Interviewer: What is the target here, and what does the binder look like at the outset?

Designer: The target is a universal stress protein from Apibacter, possibly just one domain of it, from a family that helps bacteria survive stress. The binder is a 66-residue minibinder. Structures and outcomes alike are computed, not measured: each effect comes from comparing how a structure prediction model scores the interfaces.

Target sequence: MRSIVVPVDFSESTAYIIEEAIYYAKAIHSKVYLLHVASLDLGFVIGDIGFQYLPELEEAGMKEETDELLKYEKKVKEAGVEVEIIVKQGAPSEIILKEAKAKETDLIIMGSHGRGVFMEAILGSVSKDVIKKAKVPVLIIPPKKYVNHK

Starting binder sequence: MKLTEREVLKIILEVAIEAARNGSLEEFKKAFEEAVKKYPESAELFEKQYKILSDNIYFPKPKPEN

In silico complex, binder last:
Amino acid sequence: MRSIVVPVDFSESTAYIIEEAIYYAKAIHSKVYLLHVASLDLGFVIGDIGFQYLPELEEAGMKEETDELLKYEKKVKEAGVEVEIIVKQGAPSEIILKEAKAKETDLIIMGSHGRGVFMEAILGSVSKDVIKKAKVPVLIIPPKKYVNHK
Amino acid sequence: MKLTEREVLKIILEVAIEAARNGSLEEFKKAFEEAVKKYPESAELFEKQYKILSDNIYFPKPKPEN
Repeated sequence: MRSIVVPVDFSESTAYIIEEAIYYAKAIHSKVYLLHVASLDLGFVIGDIGFQYLPELEEAGMKEETDELLKYEKKVKEAGVEVEIIVKQGAPSEIILKEAKAKETDLIIMGSHGRGVFMEAILGSVSKDVIKKAKVPVLIIPPKKYVNHK
Repeated sequence: MKLTEREVLKIILEVAIEAARNGSLEEFKKAFEEAVKKYPESAELFEKQYKILSDNIYFPKPKPEN
């Protein structure tokens, strides 16, 4: 069975990227891994005397992000595509590459990092680093207003 | 024989995945050309999907094997 890793950052493009991932996954009957990379600074706040680490805030943040990812998992399942979620803390490009390798995935599908209207503009730093280092193909989903394949 | 959009997408995407494992962008292009020859009545759909994928898909560099 083919598998696809789909990084999700909960940007305005996330829903569209997932719709596109479903479209491709159905064609090749693949499993989808929805991957969210949580920030390393989750649980830290700026106070009058500098940064404070609040474990309860980190736990609540991790739960909120996991719950949000579960909403997208439900959408993928409802479309009839086999899906699993992965939540990890770390640097996005490093975690994406590590999980793609660990899952022996066939394809990474990710956004162009919301670059606005200029398609010839540089890809976001995460996308560029993943493309440079990936051992599998990377399919970039451009912003919805530039895609009309239906 | 005229294929559905999903059937065309399956062929072109599987070819792209295999090109990344065993070849290059040139092998992807060559396999696309063979698909059009085999299914000429679906050529327009193949050309559409090939353009979308070739514009947006990035292949890893092949590793040498000993």

Interviewer: How does that starting design sit on the target?

Designer: Three parts of the binder make the contact. Its helix 1 lies against the target's Y23, Y24, K26, A27 and I28, with L9 and L13 supplying grease and E14 and E18 pairing with the target's R2. From helix 3, Q49 hydrogen-bonds to Y23 and L53 rests on L139. Then a short strand, N56 to Y58, pairs backbone to backbone with the target's V138 and I140, and P60 in the following loop covers K135, V136 and P137.

Interviewer: Take P64L first. Does the binder bind the target better with that swap?

Designer: P64 is in the loop near the binder's tail and has no lasting contact with the target. The prediction is no, about the same, so the parent sequence stays. L64 finds no partner either, which probably explains the flat result.

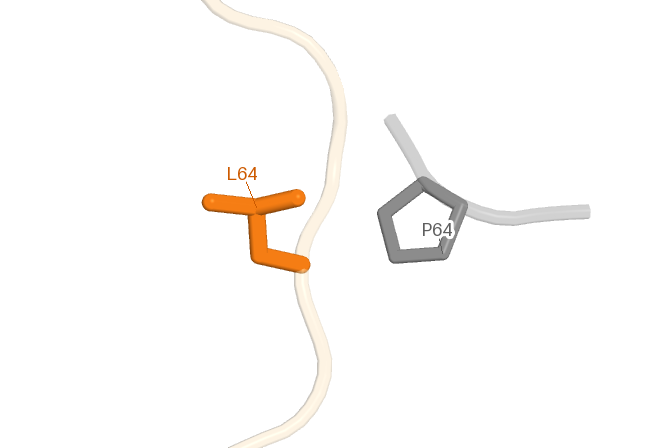
P64L on the binder, with the old side chain in gray and the new one in orange. Dashes in these pictures mark polar contacts in a single prediction; the text counts only contacts that most of the models share.

Interviewer: The next design combines L13K, I52P and Y58W. Is it a stronger or weaker binder than the parent sequence?

Designer: L13 sits in helix 1 against the target's Y24 and I28. I52, in helix 3, only grazes Y24. Y58, in the strand, lies on I131 and I140, and its backbone bonds to V138. The design is predicted to be much weaker, and the parent sequence stays. The model can't place it reliably, so there are no new contacts to read. A charged lysine in a greasy spot and a proline inside a helix are both plausible culprits, but the three swaps can't be separated.

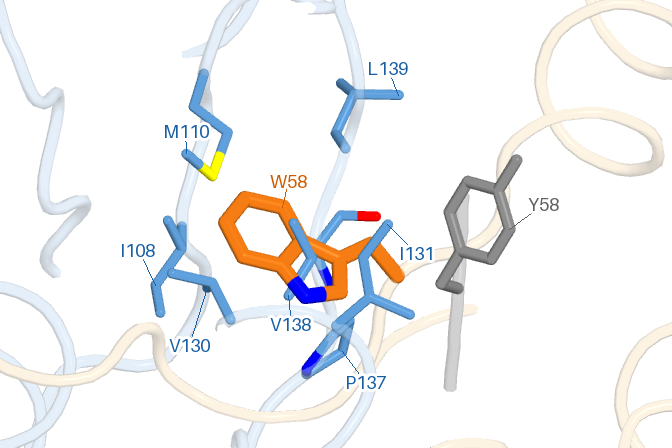
Y58W on the binder, with the target's I131, V138 and L139 among the residues drawn.

Interviewer: I17L, then. Tell me plainly whether it helps or harms the binder's binding.

Designer: I17 is in helix 1, touching the target's R2 and D106. The swap is predicted to help, so it is carried forward and the parent sequence now has L17. The leucine still touches R2 but reaches L107 instead of D106. E14 also leans on R2 now, while E18 loses its salt bridge there. A likely reason is that a greasy side chain gains more beside a leucine than beside an aspartate.

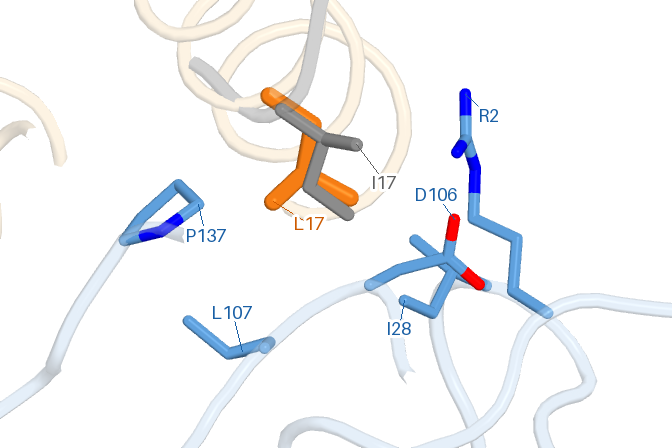
I17L on the binder, near the target's R2, D106 and L107.

Interviewer: P64L again, now on the new parent sequence. Is that variant a stronger binder?

Designer: P64 still has no steady partner on the target. No, the two are predicted to be equivalent, and the parent sequence stays. L64 makes no lasting contact either, so the change at 17 doesn't alter the picture at this position.

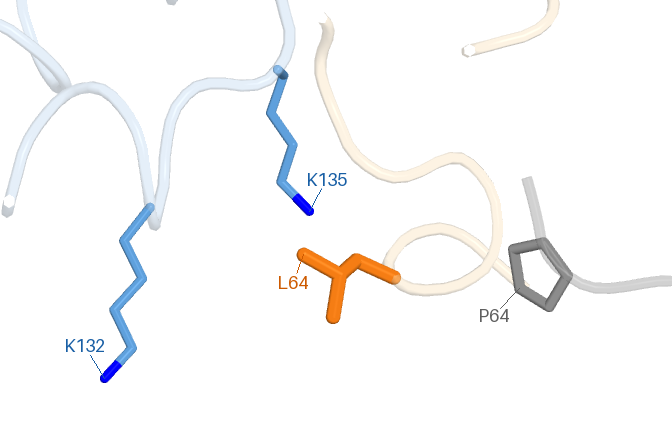
P64L on the binder, with the target's K132 and K135 drawn.

Interviewer: Thinking about E5D for the binder. Worth it?

Designer: E5, early in helix 1, hydrogen-bonds to the target's Y23. Not for binding; no change is expected, and the parent sequence stays. D5 loses that bond, perhaps because its side chain is shorter. The interface seems able to spare this one contact.

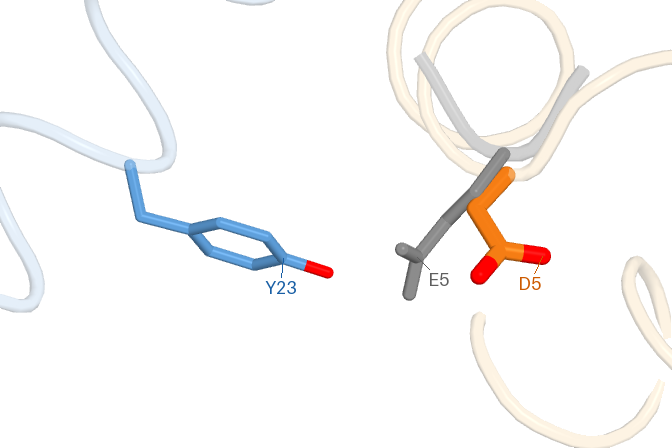
E5D on the binder, beside the target's Y23.

Interviewer: If F59Y went into the binder, would the complex be more or less stable?

Designer: F59, in the loop after the strand, makes only light contact with the target's P137. The complex is predicted to be about equally stable, so the parent sequence stays. Y59 rests more firmly on P137, and E18 regains its salt bridge with R2, but E5 loses its bond to Y23. Those gains and losses may roughly cancel.

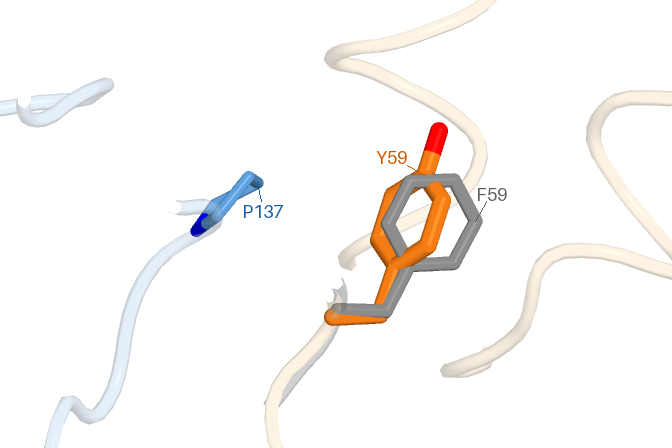
F59Y on the binder, beside the target's P137.

Interviewer: Now A20V, R21F and I52L together. Does the binder bind the target better with them?

Designer: A20, in helix 1, sits against the target's P137. R21 has no steady contact in the current parent sequence, and I52 just brushes Y24. The prediction is no, worse, and the parent sequence stays. None of the three new side chains holds a steady contact, although F59 settles onto P137. The bulkier valine may fit poorly where alanine sat, but nothing here isolates it.

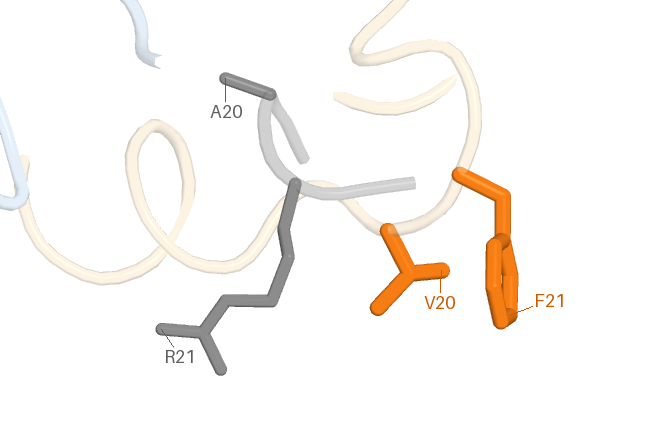
A20V and R21F on the binder.

Interviewer: R6K, L53I and P60F make up the next design. Stronger or weaker than the parent sequence?

Designer: R6, in helix 1, lightly touches the target's K26 and A27. L53, in helix 3, covers Y24 and L139. P60 covers K135, V136 and P137. The design is predicted to be weaker, so the parent sequence stays. K6 rests on A27, I53 keeps Y24 but loses L139, and F60 keeps K135 and V136 but loses P137. The two lost greasy contacts may explain the drop, though this design can't say which matters more.

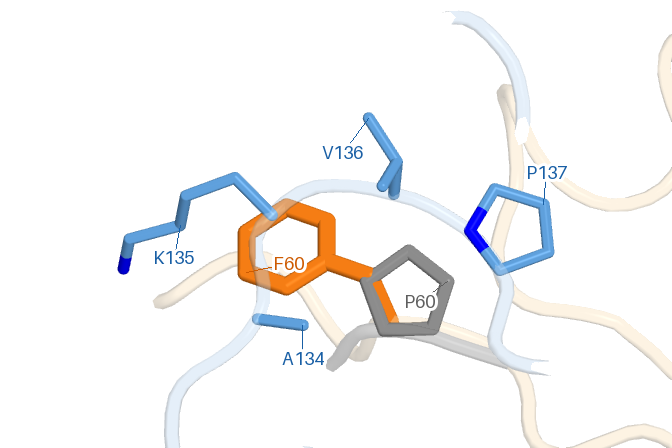
P60F on the binder, near the target's A134, K135, V136 and P137.

Interviewer: Another three: R6K, L17A and L53S. Tell me plainly, do they help or harm the binder's binding?

Designer: R6 has its light touch on K26 and A27, L17 lies on R2 and L107, and L53 on Y24 and L139. Together the swaps are predicted to do great harm, and the parent sequence stays. The model gives no trustworthy placement, so the new contacts are unknown. Two leucines give way to smaller or more polar side chains, which probably strips grease from the interface, but the shares can't be divided.

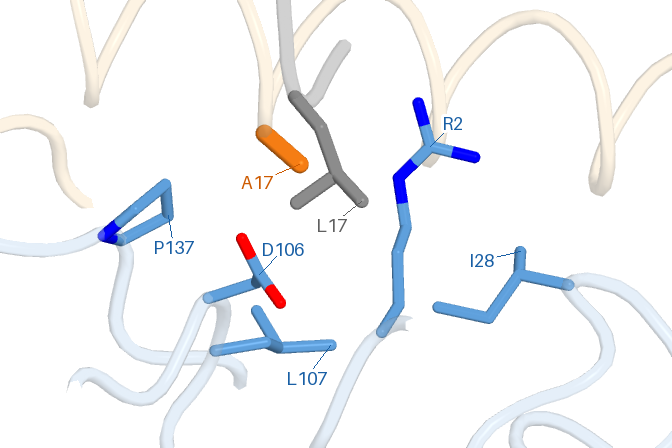
L17A on the binder, near the target's R2, I28, D106, L107 and P137.

Interviewer: What about R6D, E14H and N56D? Is that variant a stronger binder than the parent sequence?

Designer: R6 is near the target's K26 and A27. E14 forms a salt bridge with R2 and also touches I28. N56, in the strand, bonds through its backbone to I140. No, this one is predicted to be far weaker, and the parent sequence stays. Again the pose is too uncertain to read. Losing E14's negative charge opposite R2 is one plausible cause, but the other two swaps could share the blame.

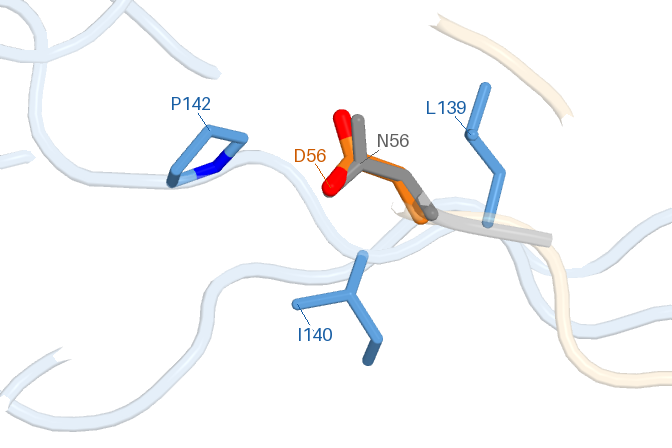
N56D on the binder, near the target's L139, I140 and P142.

Interviewer: Thinking about A20G for the binder. Worth it?

Designer: A20 rests on the target's P137. Not for binding; no change is expected, and the parent sequence stays. G20 hardly reaches P137, but F59 moves onto it, which may make up for the missing methyl group.

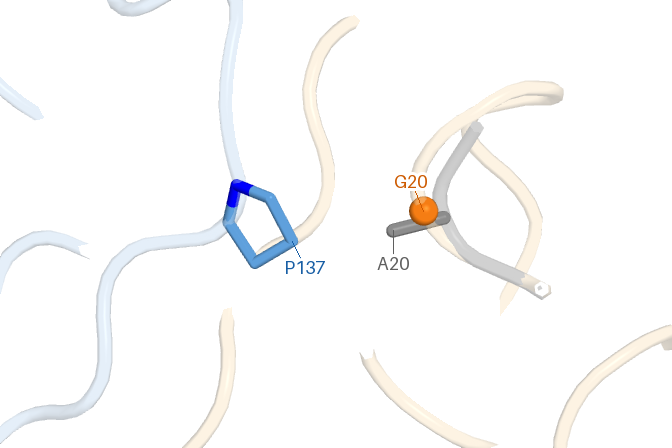
A20G on the binder, beside the target's P137.

Interviewer: If P60F went in alone, would the complex be more or less stable?

Designer: P60 covers the target's K135, V136 and P137. The complex is predicted to be less stable, so the parent sequence stays. F60 keeps K135 and V136 but gives up P137, as it did in the earlier trio. Here nothing else changes, so the loss belongs to this swap. The larger, flat ring probably suits this spot less well than the compact proline.

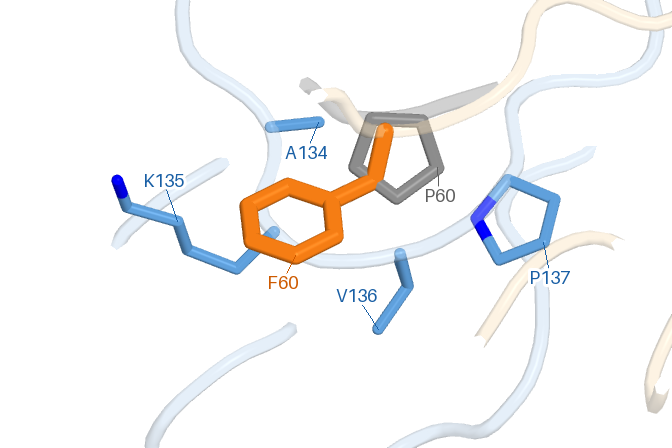
P60F on the binder, near the target's A134, K135, V136 and P137.

Interviewer: L9Q, E14H and Y58F come next. Does the binder bind the target better with them?

Designer: L9, in helix 1, lies on the target's Y23, Y24 and A27. E14 pairs with R2 and touches I28, and Y58 covers I131 and I140. The prediction is no, much worse, and the parent sequence stays. Q9 keeps only a faint touch on Y23. H14 swaps the salt bridge for a hydrogen bond to R2, while F58 keeps all of Y58's contacts. E5 and Q49 both lose their bonds to Y23. A polar side chain in L9's greasy place is a likely cause, but E14H changes too.

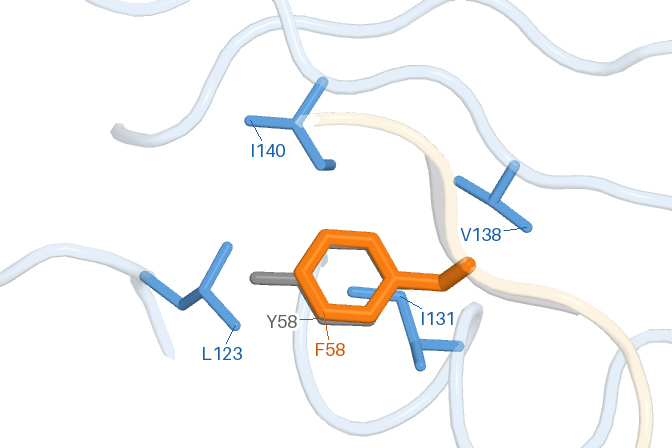
Y58F on the binder, near the target's L123, I131, V138 and I140.

Interviewer: K10H: is that a stronger or weaker binder than the parent sequence?

Designer: K10, in helix 1, rests on the target's A27. Neither; it is predicted to be on par, so the parent sequence stays. H10 instead hydrogen-bonds to the backbone of A27. One modest contact replaces another, which fits the flat result.

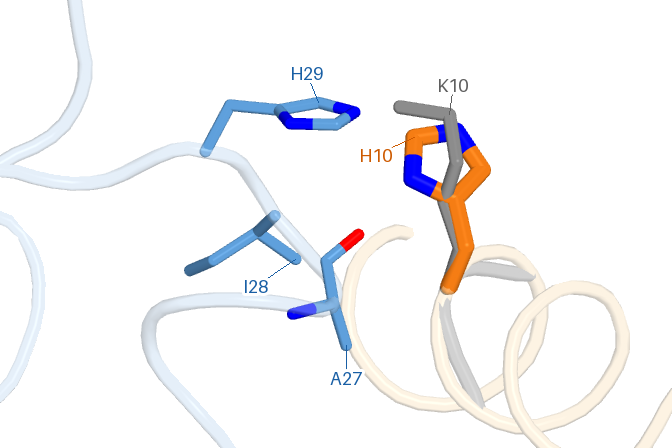
K10H on the binder, near the target's A27, I28 and H29.

Interviewer: And Y58F by itself: does it help or harm the binder's binding?

Designer: Y58 lies on the target's I131 and I140, with its backbone bonded to V138. Neither, really, by the prediction, and the parent sequence stays. F58 keeps every one of those contacts, so the ring seems to matter here and the hydroxyl doesn't.

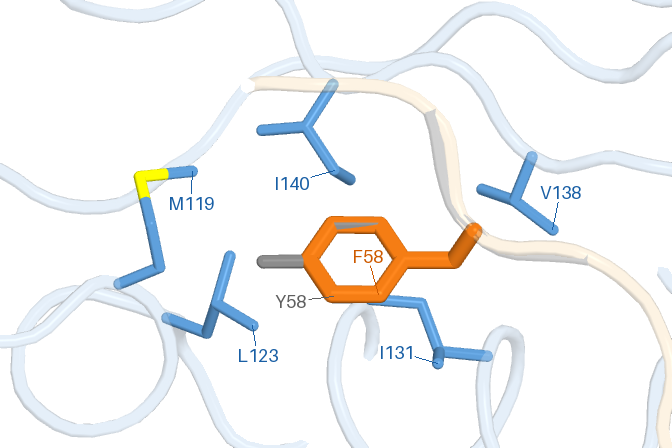
Y58F on the binder, near the target's M119, L123, I131, V138 and I140.

Interviewer: Next, V15A, N56Y and P64L in one design. Is it a stronger binder than the parent sequence?

Designer: V15 and P64 have no steady contact with the target, and N56 contributes only its backbone bond to I140. Yes, it is predicted to be stronger, so all three swaps are carried forward. Y56 keeps the backbone bond and adds contact with M119 and P142, while A15 and L64 still touch nothing. The tyrosine's large aromatic ring is the likeliest source of the gain, since P64L alone was neutral twice, but V15A was never tried alone.

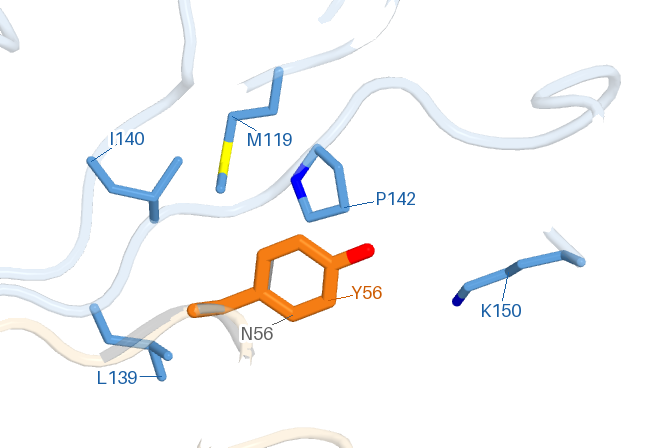
N56Y on the binder, near the target's M119, L139, I140, P142 and K150.

Interviewer: Thinking about F32Y, L45A and Q49D for the binder. Worth it?

Designer: F32, in helix 2, and L45, in helix 3, don't touch the target; Q49 hydrogen-bonds to Y23. Not for binding; no change is expected, and the parent sequence stays. D49 just grazes Y23, so this bond also looks dispensable, at least in this combination.

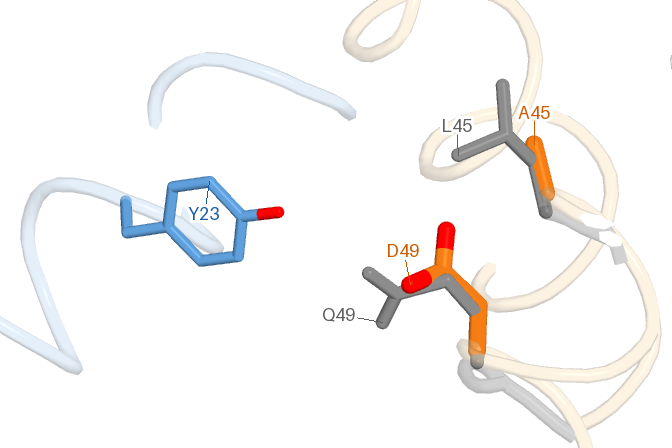
Q49D and L45A on the binder, with the target's Y23.

Interviewer: If L9F, K10R and Y56N went in, would the complex be more or less stable?

Designer: L9 lies on Y23, Y24 and A27, K10 on A27, and Y56 on M119 and P142. The complex is predicted to be far less stable, and the parent sequence stays. F9 and R10 keep their predecessors' contacts, but N56 is back to its backbone bond alone. E5 loses Y23 and R6 loses A27. Losing the tyrosine ring fits the drop, though L9F and K10R may contribute.

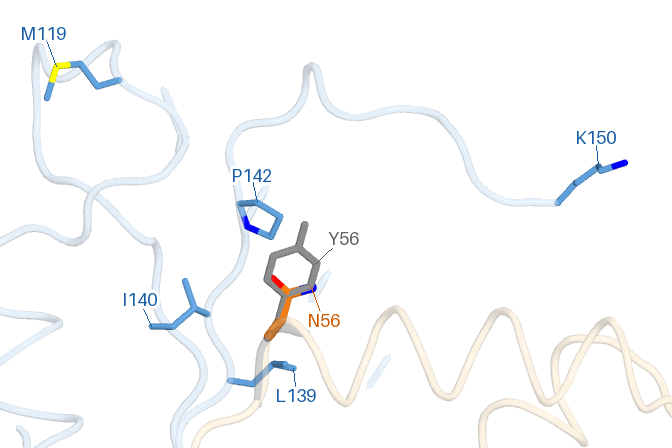
Y56N on the binder, near the target's M119, L139, I140, P142 and K150.

Interviewer: So which design stands as the best?

Designer: The one carrying V15A, I17L, N56Y and P64L, predicted to bind far better than the starting design.

Best binder sequence: MKLTEREVLKIILEAALEAARNGSLEEFKKAFEEAVKKYPESAELFEKQYKILSDYIYFPKPKLEN

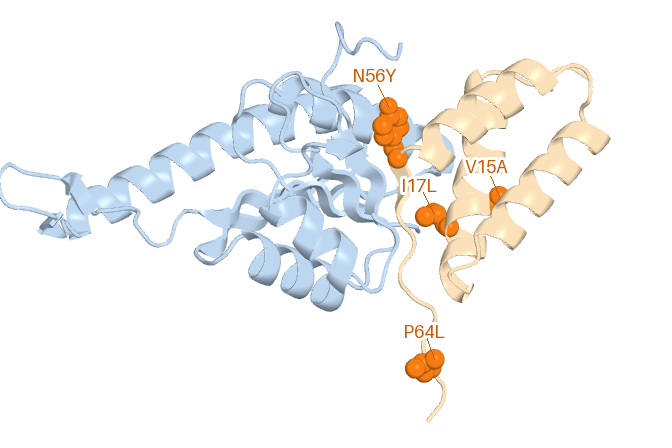
The whole final complex, with the target in pale blue, the binder in pale orange and the side chains that differ from the start as orange spheres.

Interviewer: What does this target want from a binder?

Designer: The predictions favor grease along helix 1: leucine at 9 and 13 against Y23, Y24, A27 and I28, and leucine at 17, which beats isoleucine, beside L107. Leucine at 53 looks worth keeping too, though its replacements were only tried in groups. Acid at 14 suits the target's R2; both designs with histidine there fell sharply, each alongside other swaps.

In the strand, position 56 favors a large aromatic that reaches M119 and P142, and position 58 needs its ring but not its hydroxyl. Position 60 wants proline, the clearest case because phenylalanine alone weakens the prediction. Small residues suit position 20, where alanine and glycine rank alike.

Positions 5, 10 and 59 tolerate the single swaps tried, and 64 has little say. What to avoid is polar or charged side chains in the greasy patch, and proline inside a helix. Both warnings rest on combined swaps, so they are cautions rather than proof.